# Fitting an antibody to a ryegrass repeat protein

The starting design was an antibody Fv set against a largely helical surface of pentatricopeptide repeat-containing protein At5g10690-like isoform X2, from Lolium perenne. All structures and binding effects here are computed estimates that experiments would have to confirm.

Target sequence: MRRANALVAHFRQVLYEGQSVLLYNLLMKGYIKSNFPLGALTVKDEILRQGLKPDRLTYNTIIFACVKSEEIEKAFQFLKDMKEEAKRDGNPELLPDAVTYTTLLKLLKHVAGFRK

Starting design: VH: QVQLTESGPGLVAPSQSLSITCTVSGFSLTSDSVHWVRQPPGKGLEWLVVIFADGGALYNSALKSRLSISKDNSKSQVFLKMNSLQTDDTAMYYCARDDVMDYWGQGTTLTVSS VL: DIELTQSPATLSVTPGDSVSLSCRASQSVFIFVHWYQQKSHESPRLLIKYAMILESGIPSRFSGSGSGTDFTLSINSVETEDFGMYFCQQDGGLRDTFGGGTKLEIK

In silico complex, binder last:
């Protein structure tokens, strides 16, 4: 979504001291709603480049983007990244939750039922 | 081919320290985590610790005061140290790759006996 | 830490029987349970990951189901090589834990 990118760029100058993963998470949702889910992956790279830490919503959103794009291996890799970061930081708020689970259900049904 | 191989002293006296090594091949310690799991004779599996690709670690809460883990990425080796050994630390010690533990070493026996 | 309770502790069966092994978690781990087989004098071997996905190279008579707190490993038509110990493991919490195991033995 080109409009969402412009919005983030505009607010970057205004919100410099109050940098927030929230604006980037909103941009990721915009890419998904515009049927360009792989654009969400570029936003996660930008979050890291800005020195911000992805939160649970970041991971859930990017895993959803991978599932919607049928990027099965990437979805599992981001799930692994999410869990390892939570464990490494001792942060239970980053552990997979019900949203993570429901997002993965579509992927698991595809893999488990492939040969039914 | 992914392989993990444990090596250690075999027999150690109580109150001494253990150092055991997991040597890996077929994957990089900079990409994947390694876990240590032990199994006392005739008993179940007990998770001990994980070391992550970046070198961070998370320990079993009951054993945290006696365990430390480190690695040498260039030698593909992971090191587990356990202090203040007691006879109930007698077990088979395994290393395993990743949180799903898809590959395991064959284990090394530690006997703690006076 | 999240406790896993496996039942029964021992399951005595005849080859050809179909069996189910139970693993119950003290709190929800969603789908983050994995199943391992350990034969006498061997290392554990991954059978099922994420509650229901069969690991490559594992016979299709093995299957897994469940989510949340209740998980099941099923073996359809037990073969002689299937006797041994079965463990569940969770990685849905910060620290991993294993269940106490179920011994599958010949009747």
């Amino acid at each position: 979504m080109r409009r969402a990118n412009a919005l983030v760029a505009h607010f970057r100058q205004v919100l410099y001291e109050g940098q927030s993963v929230l604006l980037y998470n909103l941009l990721m949702k915009g890419y998904i709603k515009s049927n360009f889910p792989l654009g969400a992956l570029t936003v996660k790279d930008e979050i890291l480049r800005q020195g911000l830490k992805p939160d649970r919503l970041t991971y859930n959103t990017i895993i959803f983007a991978c599932v919607k794009s049928e990027e099965i291996e990437k979805a599992f890799q981001f799930l692994k990244d999410m869990k390892e970061e939570a464990k490494r930081d001792g942060n239970p708020e980053l552990l997979p939750d019900a949203v993570t689970y429901t997002t993965l259900l579509k992927l698991l049904k595809h893999v488990a039922g492939f040969r039914k | 081919q992914v392989q993990l191989t444990e090596s250690g002293p075999g027999l150690v006296a109580p109150s001494q320290s253990l150092s055991i090594t997991c040597t890996v091949s077929g994957f990089s310690l900079t990409s994947d985590s390694v876990h240590w799991v032990r199994q006392p004779p005739g008993k179940g599996l007990e998770w001990l610790v994980v070391i992550f690709a970046d070198g961070g670690a998370l320990y079993n809460s009951a054993l945290k005061s006696r365990l430390s883990i480190s690695k040498d990425n260039s030698k593909s080796q992971v090191f587990l140290k356990m202090n203040s050994l007691q006879t109930d630390d007698t077990a088979m010690y395994y290393c395993a790759r990743d949180d799903v533990m898809d590959y395991w070493g064959q284990g090394t026996t530690l006997t703690v006996s006076s | 830490d999240i406790e896993l309770t496996q039942s029964p502790a021992t399951l005595s069966v005849t080859p050809g029987d179909s069996v189910s092994l139970s693993c119950r978690a003290s709190q929800s781990v969603f789908i983050f349970v994995h199943w391992y087989q350990q034969k006498s004098h061997e290392s554990p071997r991954l059978l099922i990951k994420y509650a229901m996905i069969l690991e490559s190279g594992i016979p299709s008579r093995f299957s897994g189901s469940g989510s949340g707190t209740d998980f099941t490993l099923s073996i359809n038509s037990v073969e002689t090589e299937d006797f041994g110990m079965y463990f569940c493991q969770q990685d849905g919490g910060l620290r991993d834990t294993f269940g106490g195991g179920t011994k599958l033995e010949i009747k």

Numbering runs sequentially along each chain. Acidic residues from both antibody chains paired with target K80, K83, K87 and R88, while light-chain loops covered a hydrophobic patch around target F76, L79, Y101, L104 and L108. Each step was compared with the reference, the best design up to that point.

## Step 1: heavy-chain L58Y and light-chain L94D

The mutations were L to Y at heavy-chain position 58 and L to D at light-chain position 94. Both leucines touched target K87, and L94 also reached target G90, P92 and L95.

The model expected binding to fall sharply and could not place the antibody reliably. Putting a charge against a mostly nonpolar loop may have been costly, though the tyrosine could share the blame.

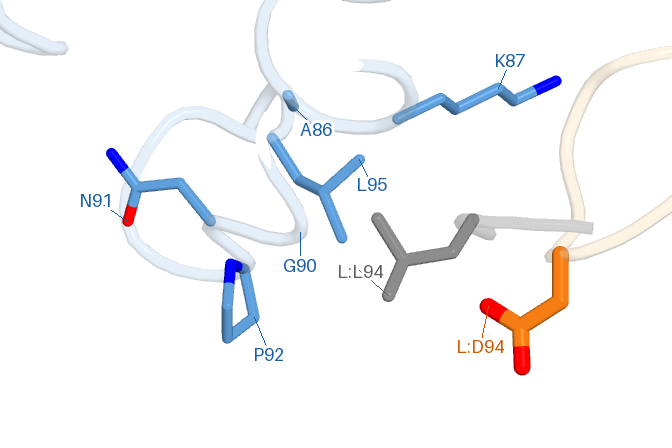
Light-chain L94D near target K87, G90, P92 and L95, with the old side chain gray, the new one orange and target residues blue. Throughout, dashed lines are the polar contacts of just the one model drawn; a bond that most other predictions lack is treated as absent in the text.

## Step 2: light-chain I53M and G92L

The light chain changed from I to M at position 53 and G to L at position 92. I53 lay against target L108 and V111, while G92 grazed target L95.

The predicted outcome was a gain in binding, making this the reference. M53 touched target F76 and V111, and L92 met target P96, although light-chain S67 lost its hydrogen bond to target Y101. Better nonpolar coverage from either mutation could explain the gain.

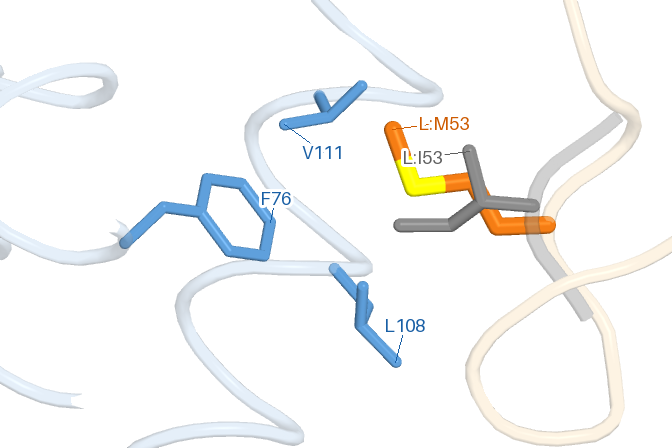
Light-chain I53M beside target F76, L108 and V111.

## Step 3: light-chain E55Q

Next came E to Q at light-chain position 55, which had no stable target contact.

By the model's reckoning, the variant bound about as well as the reference, which stayed. Glutamine also made no lasting contact, suggesting that this charge mattered little.

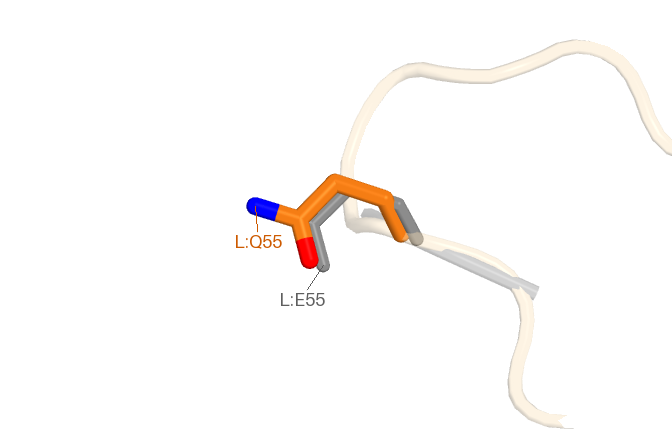
Light-chain E55Q, with no target residue close enough to show.

## Step 4: heavy-chain A53S

The mutation A to S at heavy-chain position 53 altered another residue without a persistent target contact.

Predicted binding was steady, and the serine was not kept. Its hydroxyl found no partner on the target.

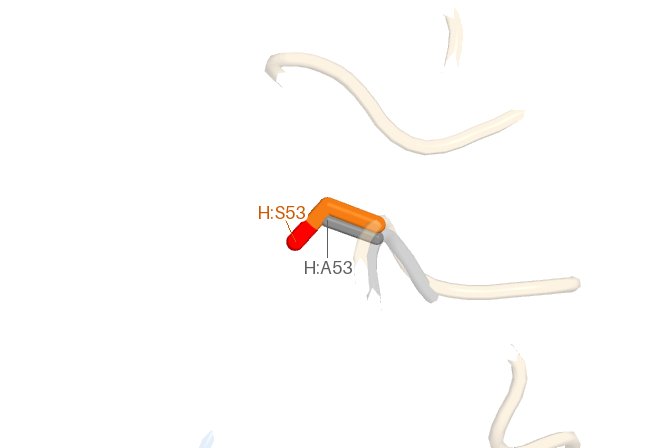
Heavy-chain A53S, with no target residue in range.

## Step 5: heavy-chain D99Q

Changing D to Q at heavy-chain position 99 replaced a residue that formed a salt bridge with target K87.

The mutation was computed to be roughly binding-neutral and was left behind. Q99 touched target K80, K83 and E84, hydrogen bonding to K83 and the backbone of K80. These contacts plausibly offset the lost charge pair.

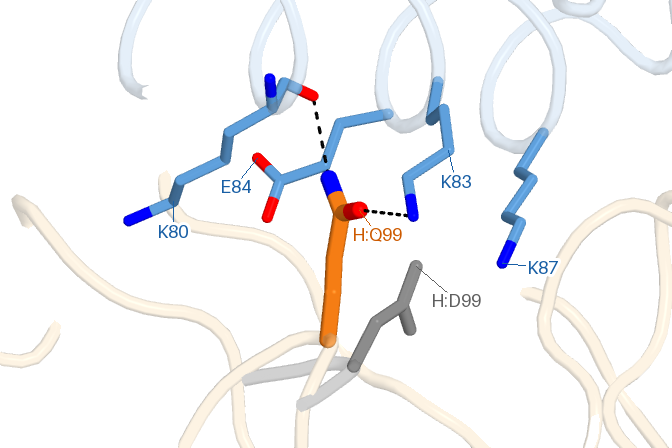
Heavy-chain D99Q among target K80, K83, E84 and K87.

## Step 6: heavy-chain L58N

This step made L to N at heavy-chain position 58, where the leucine now only brushed target K87.

The model expected binding to rise, and the variant became the reference. N58 settled against target K87, heavy-chain D99 switched its salt bridge from target K87 to K83, and light-chain Y50 gained a hydrogen bond to that same K83. A compact polar side chain probably suited this charged edge better.

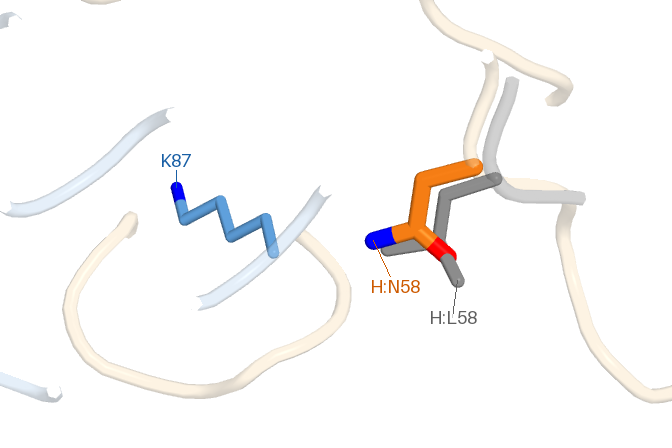
Heavy-chain L58N next to target K87.

## Step 7: light-chain I31V and F32L

The light chain took I to V at position 31 and F to L at position 32. I31 touched target Y101 and L104, and F32 spanned target L79, K83, P96 and L104.

The computed outcome was a loss of binding, so the pair was dropped. V31 kept its predecessor's contacts and added target L108, but L32 held only target P96. Losing the broad aromatic ring was the likelier cause.

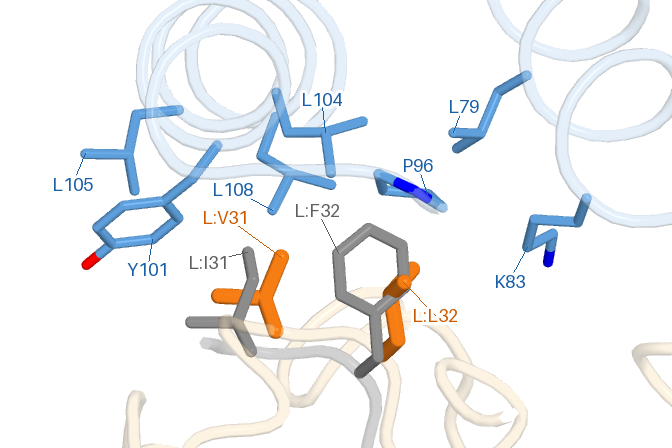
Light-chain I31V and F32L facing target L79, K83, P96, Y101 and L104.

## Step 8: heavy-chain A57S and light-chain V33L

Here the mutations were A to S at heavy-chain position 57 and V to L at light-chain position 33. Neither original residue consistently touched the target.

The model rated the variant about level with the reference, which remained in place. S57 only skimmed target R88 and L33 made no stable contact, so the interface had little to gain.

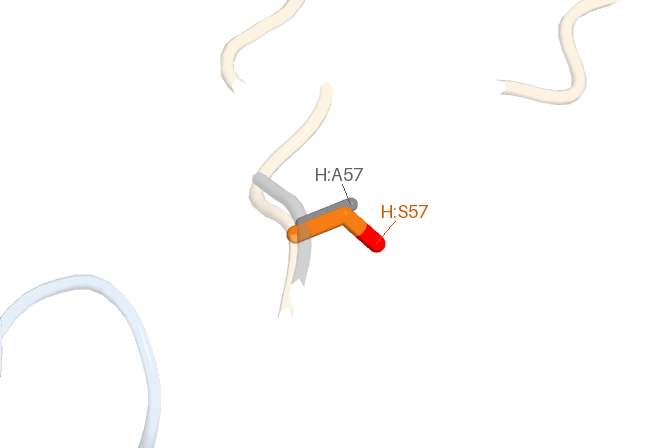
Heavy-chain A57S, with no target residue near enough to draw.

## Step 9: light-chain Y50N and L92F

The light chain changed from Y to N at position 50 and L to F at position 92. Y50 covered target F76, L79, L104 and L108 and hydrogen bonded to K83, while L92 touched target P96.

Predicted binding was far lower, and both were discarded. F92 still met target P96, but N50 lost hold of the target. Asparagine was probably too short and polar to replace a ring joining the hydrophobic patch to the lysine.

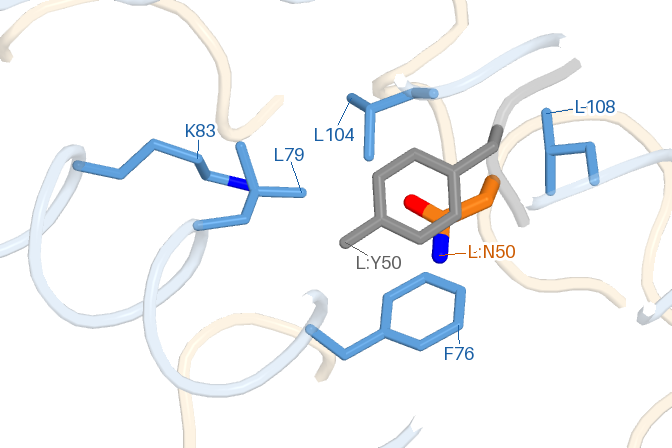
Light-chain Y50N with target F76, L79, K83, L104 and L108.

## Step 10: heavy-chain M101I and light-chain I31V

This step combined M to I at heavy-chain position 101 with I to V at light-chain position 31. M101 had no lasting target contact, and I31 touched target Y101 and L104.

The pair was a predicted gain for binding and became the reference. I101 stayed off the target, V31 kept the same partners, and heavy-chain D99 came against the like-charged target E84. These contacts do not explain the gain, but valine's acceptance here casts further suspicion on F32L in step 7.

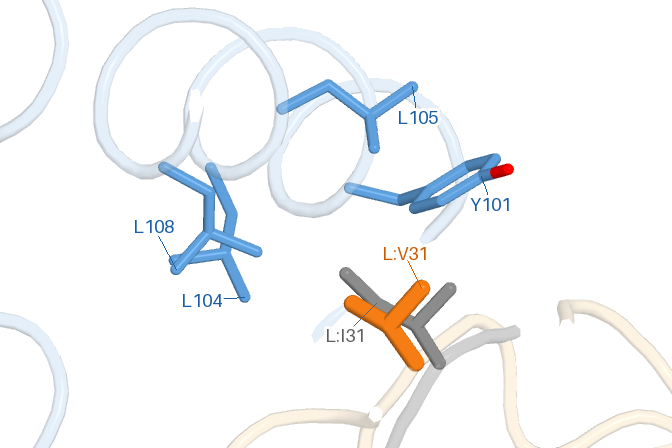
Light-chain I31V beside target Y101, L104, L105 and L108.

## Step 11: heavy-chain D54R and light-chain F30G

The mutations were D to R at heavy-chain position 54 and F to G at light-chain position 30. D54 formed a salt bridge with target R88, and F30 rested on target D97, A98 and Y101.

The model expected binding to fall, so the reference stood. R54 put a positive charge near target R88, and G30 hardly reached target Y101. Repulsion and lost packing may both have contributed.

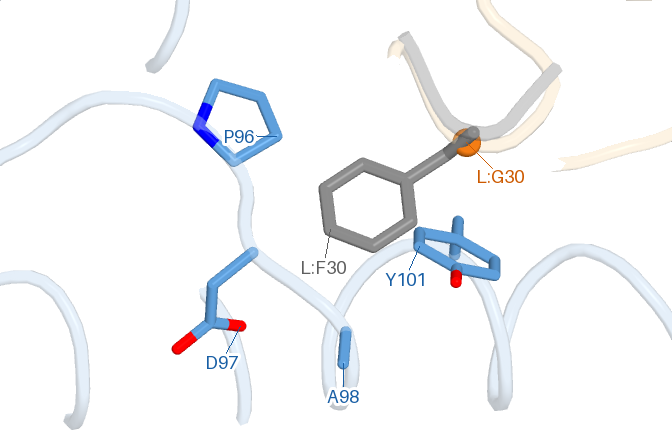
Light-chain F30G near target P96, D97, A98 and Y101.

## Step 12: heavy-chain S31R

Next was S to R at heavy-chain position 31, which made only glancing contact with target K80.

The predicted outcome was no real change in binding, and arginine was not adopted. R31 hydrogen bonded to target K80 through its own backbone, so the long side chain apparently added little.

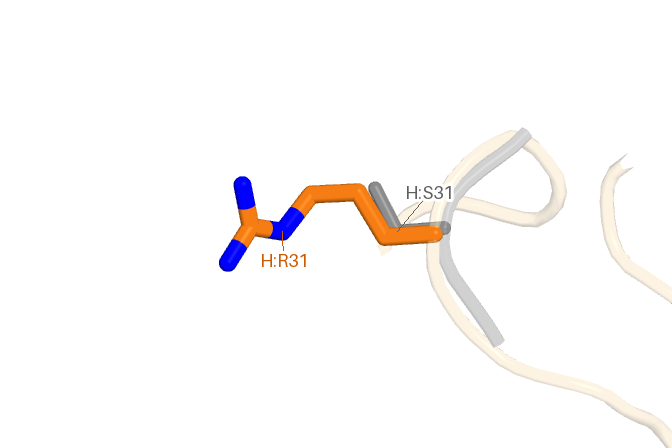
Heavy-chain S31R, with no target residue close enough to include.

## Step 13: heavy-chain F52R and light-chain F30A

This step made F to R at heavy-chain position 52 and F to A at light-chain position 30. F52 lay across target E84, K87 and R88, and F30 against target D97, A98 and Y101.

By the model's reckoning, the variant was a much weaker binder, with no trustworthy placement, and it was dropped. Removing both rings while adding positive charge beside basic residues was probably too disruptive.

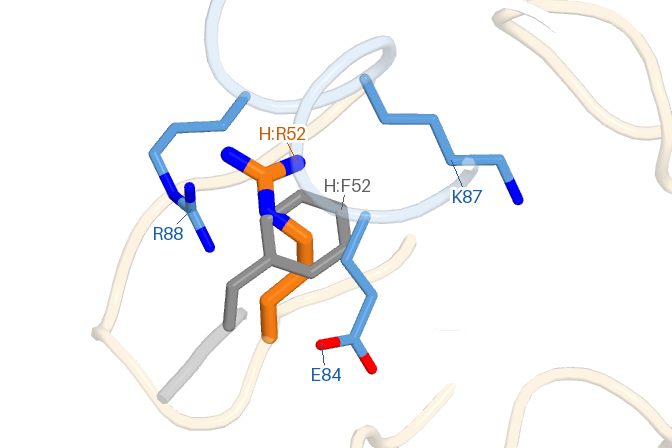
Heavy-chain F52R with target E84, K87 and R88.

## Step 14: light-chain V31W and M53W

The light chain took V to W at position 31 and M to W at position 53. V31 touched target Y101 and L104, and M53 touched target F76, L108 and V111.

Computed binding was lower, and neither was kept. The tryptophans retained those partners, with W31 adding target F76 and L108 and W53 adding target R115. However, light-chain F32 lost target L104, and light-chain Y50 lost its hydrogen bond to target K83. The extra bulk may have displaced useful neighbors.

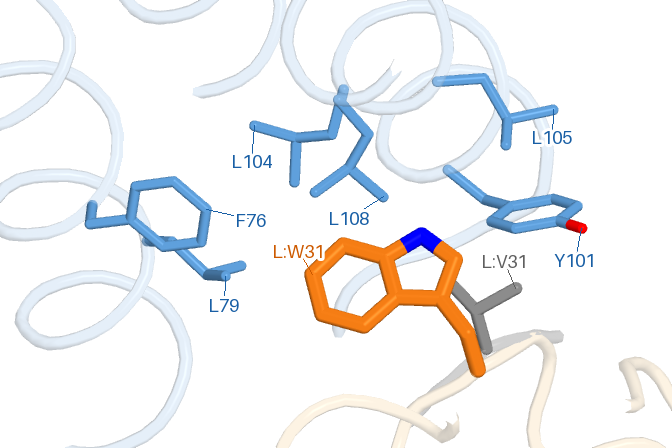
Light-chain V31W against target F76, Y101, L104 and L108.

## Step 15: heavy-chain F52Y and light-chain L94T

The mutations were F to Y at heavy-chain position 52 and L to T at light-chain position 94. F52 touched target E84, K87 and R88, and L94 touched target G90, P92 and L95.

The pair was a predicted loss for binding and was set aside. Y52 no longer met target K87, and T94 left the loop contacts behind, merely grazing that lysine. As in step 1, a polar residue at 94 may have fitted poorly, though it was never tested alone.

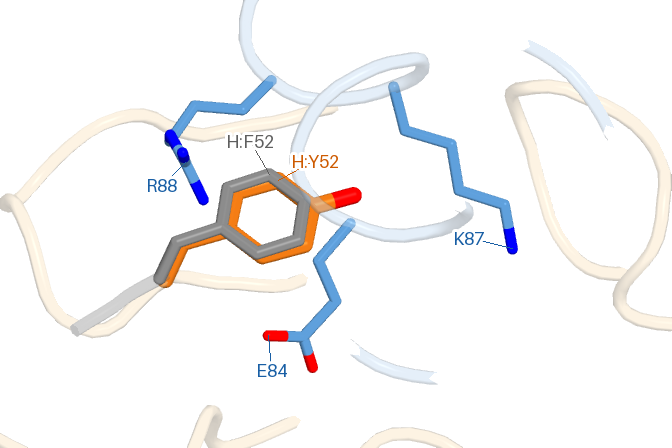
Heavy-chain F52Y alongside target E84, K87 and R88.

## The resulting design

The best design came from step 10, carrying heavy-chain L58N and M101I and light-chain I31V, I53M and G92L. Its predicted binding was far better than the start's, with a confidently modelled interface in which heavy-chain N58 hydrogen bonded to the backbone of target K87.

Final design: VH: QVQLTESGPGLVAPSQSLSITCTVSGFSLTSDSVHWVRQPPGKGLEWLVVIFADGGANYNSALKSRLSISKDNSKSQVFLKMNSLQTDDTAMYYCARDDVIDYWGQGTTLTVSS VL: DIELTQSPATLSVTPGDSVSLSCRASQSVFVFVHWYQQKSHESPRLLIKYAMMLESGIPSRFSGSGSGTDFTLSINSVETEDFGMYFCQQDLGLRDTFGGGTKLEIK

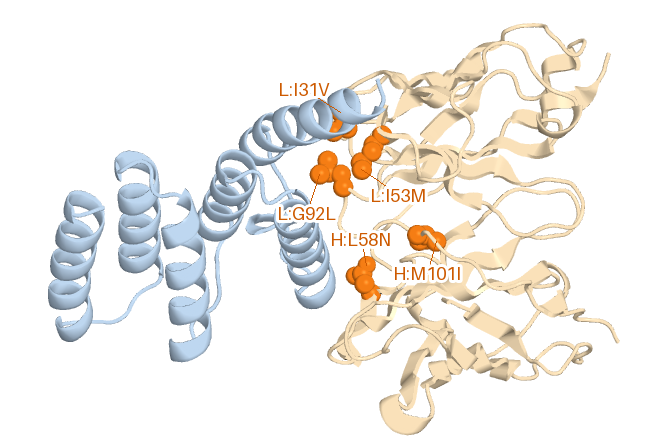
The final complex, with the target pale blue, the antibody pale orange and the changed side chains as orange spheres.

## What this target wants

Over the hydrophobic patch and its borders, the predictions favored aromatic rings at light-chain F30, F32 and Y50, flanked by moderate nonpolar side chains at light-chain 31 and 53. Leucines at light-chain 92 and 94 suited the target loop from G90 to P96.

Along the basic helix, the favored design paired heavy-chain D32 and D98 with target K80, heavy-chain D99 and light-chain D91 with target K83, light-chain D96 with target K87, and heavy-chain D54 with target R88. Heavy-chain F52 supplied a flat nonpolar face and N58 a small polar one, while heavy-chain 99 also tolerated glutamine.

The predictions argued against shrinking the aromatics, placing arginine near target R88, making light-chain 94 polar, or crowding the patch with tryptophans. Each of those warnings came from paired mutations, so the share owed to any one residue remains an inference.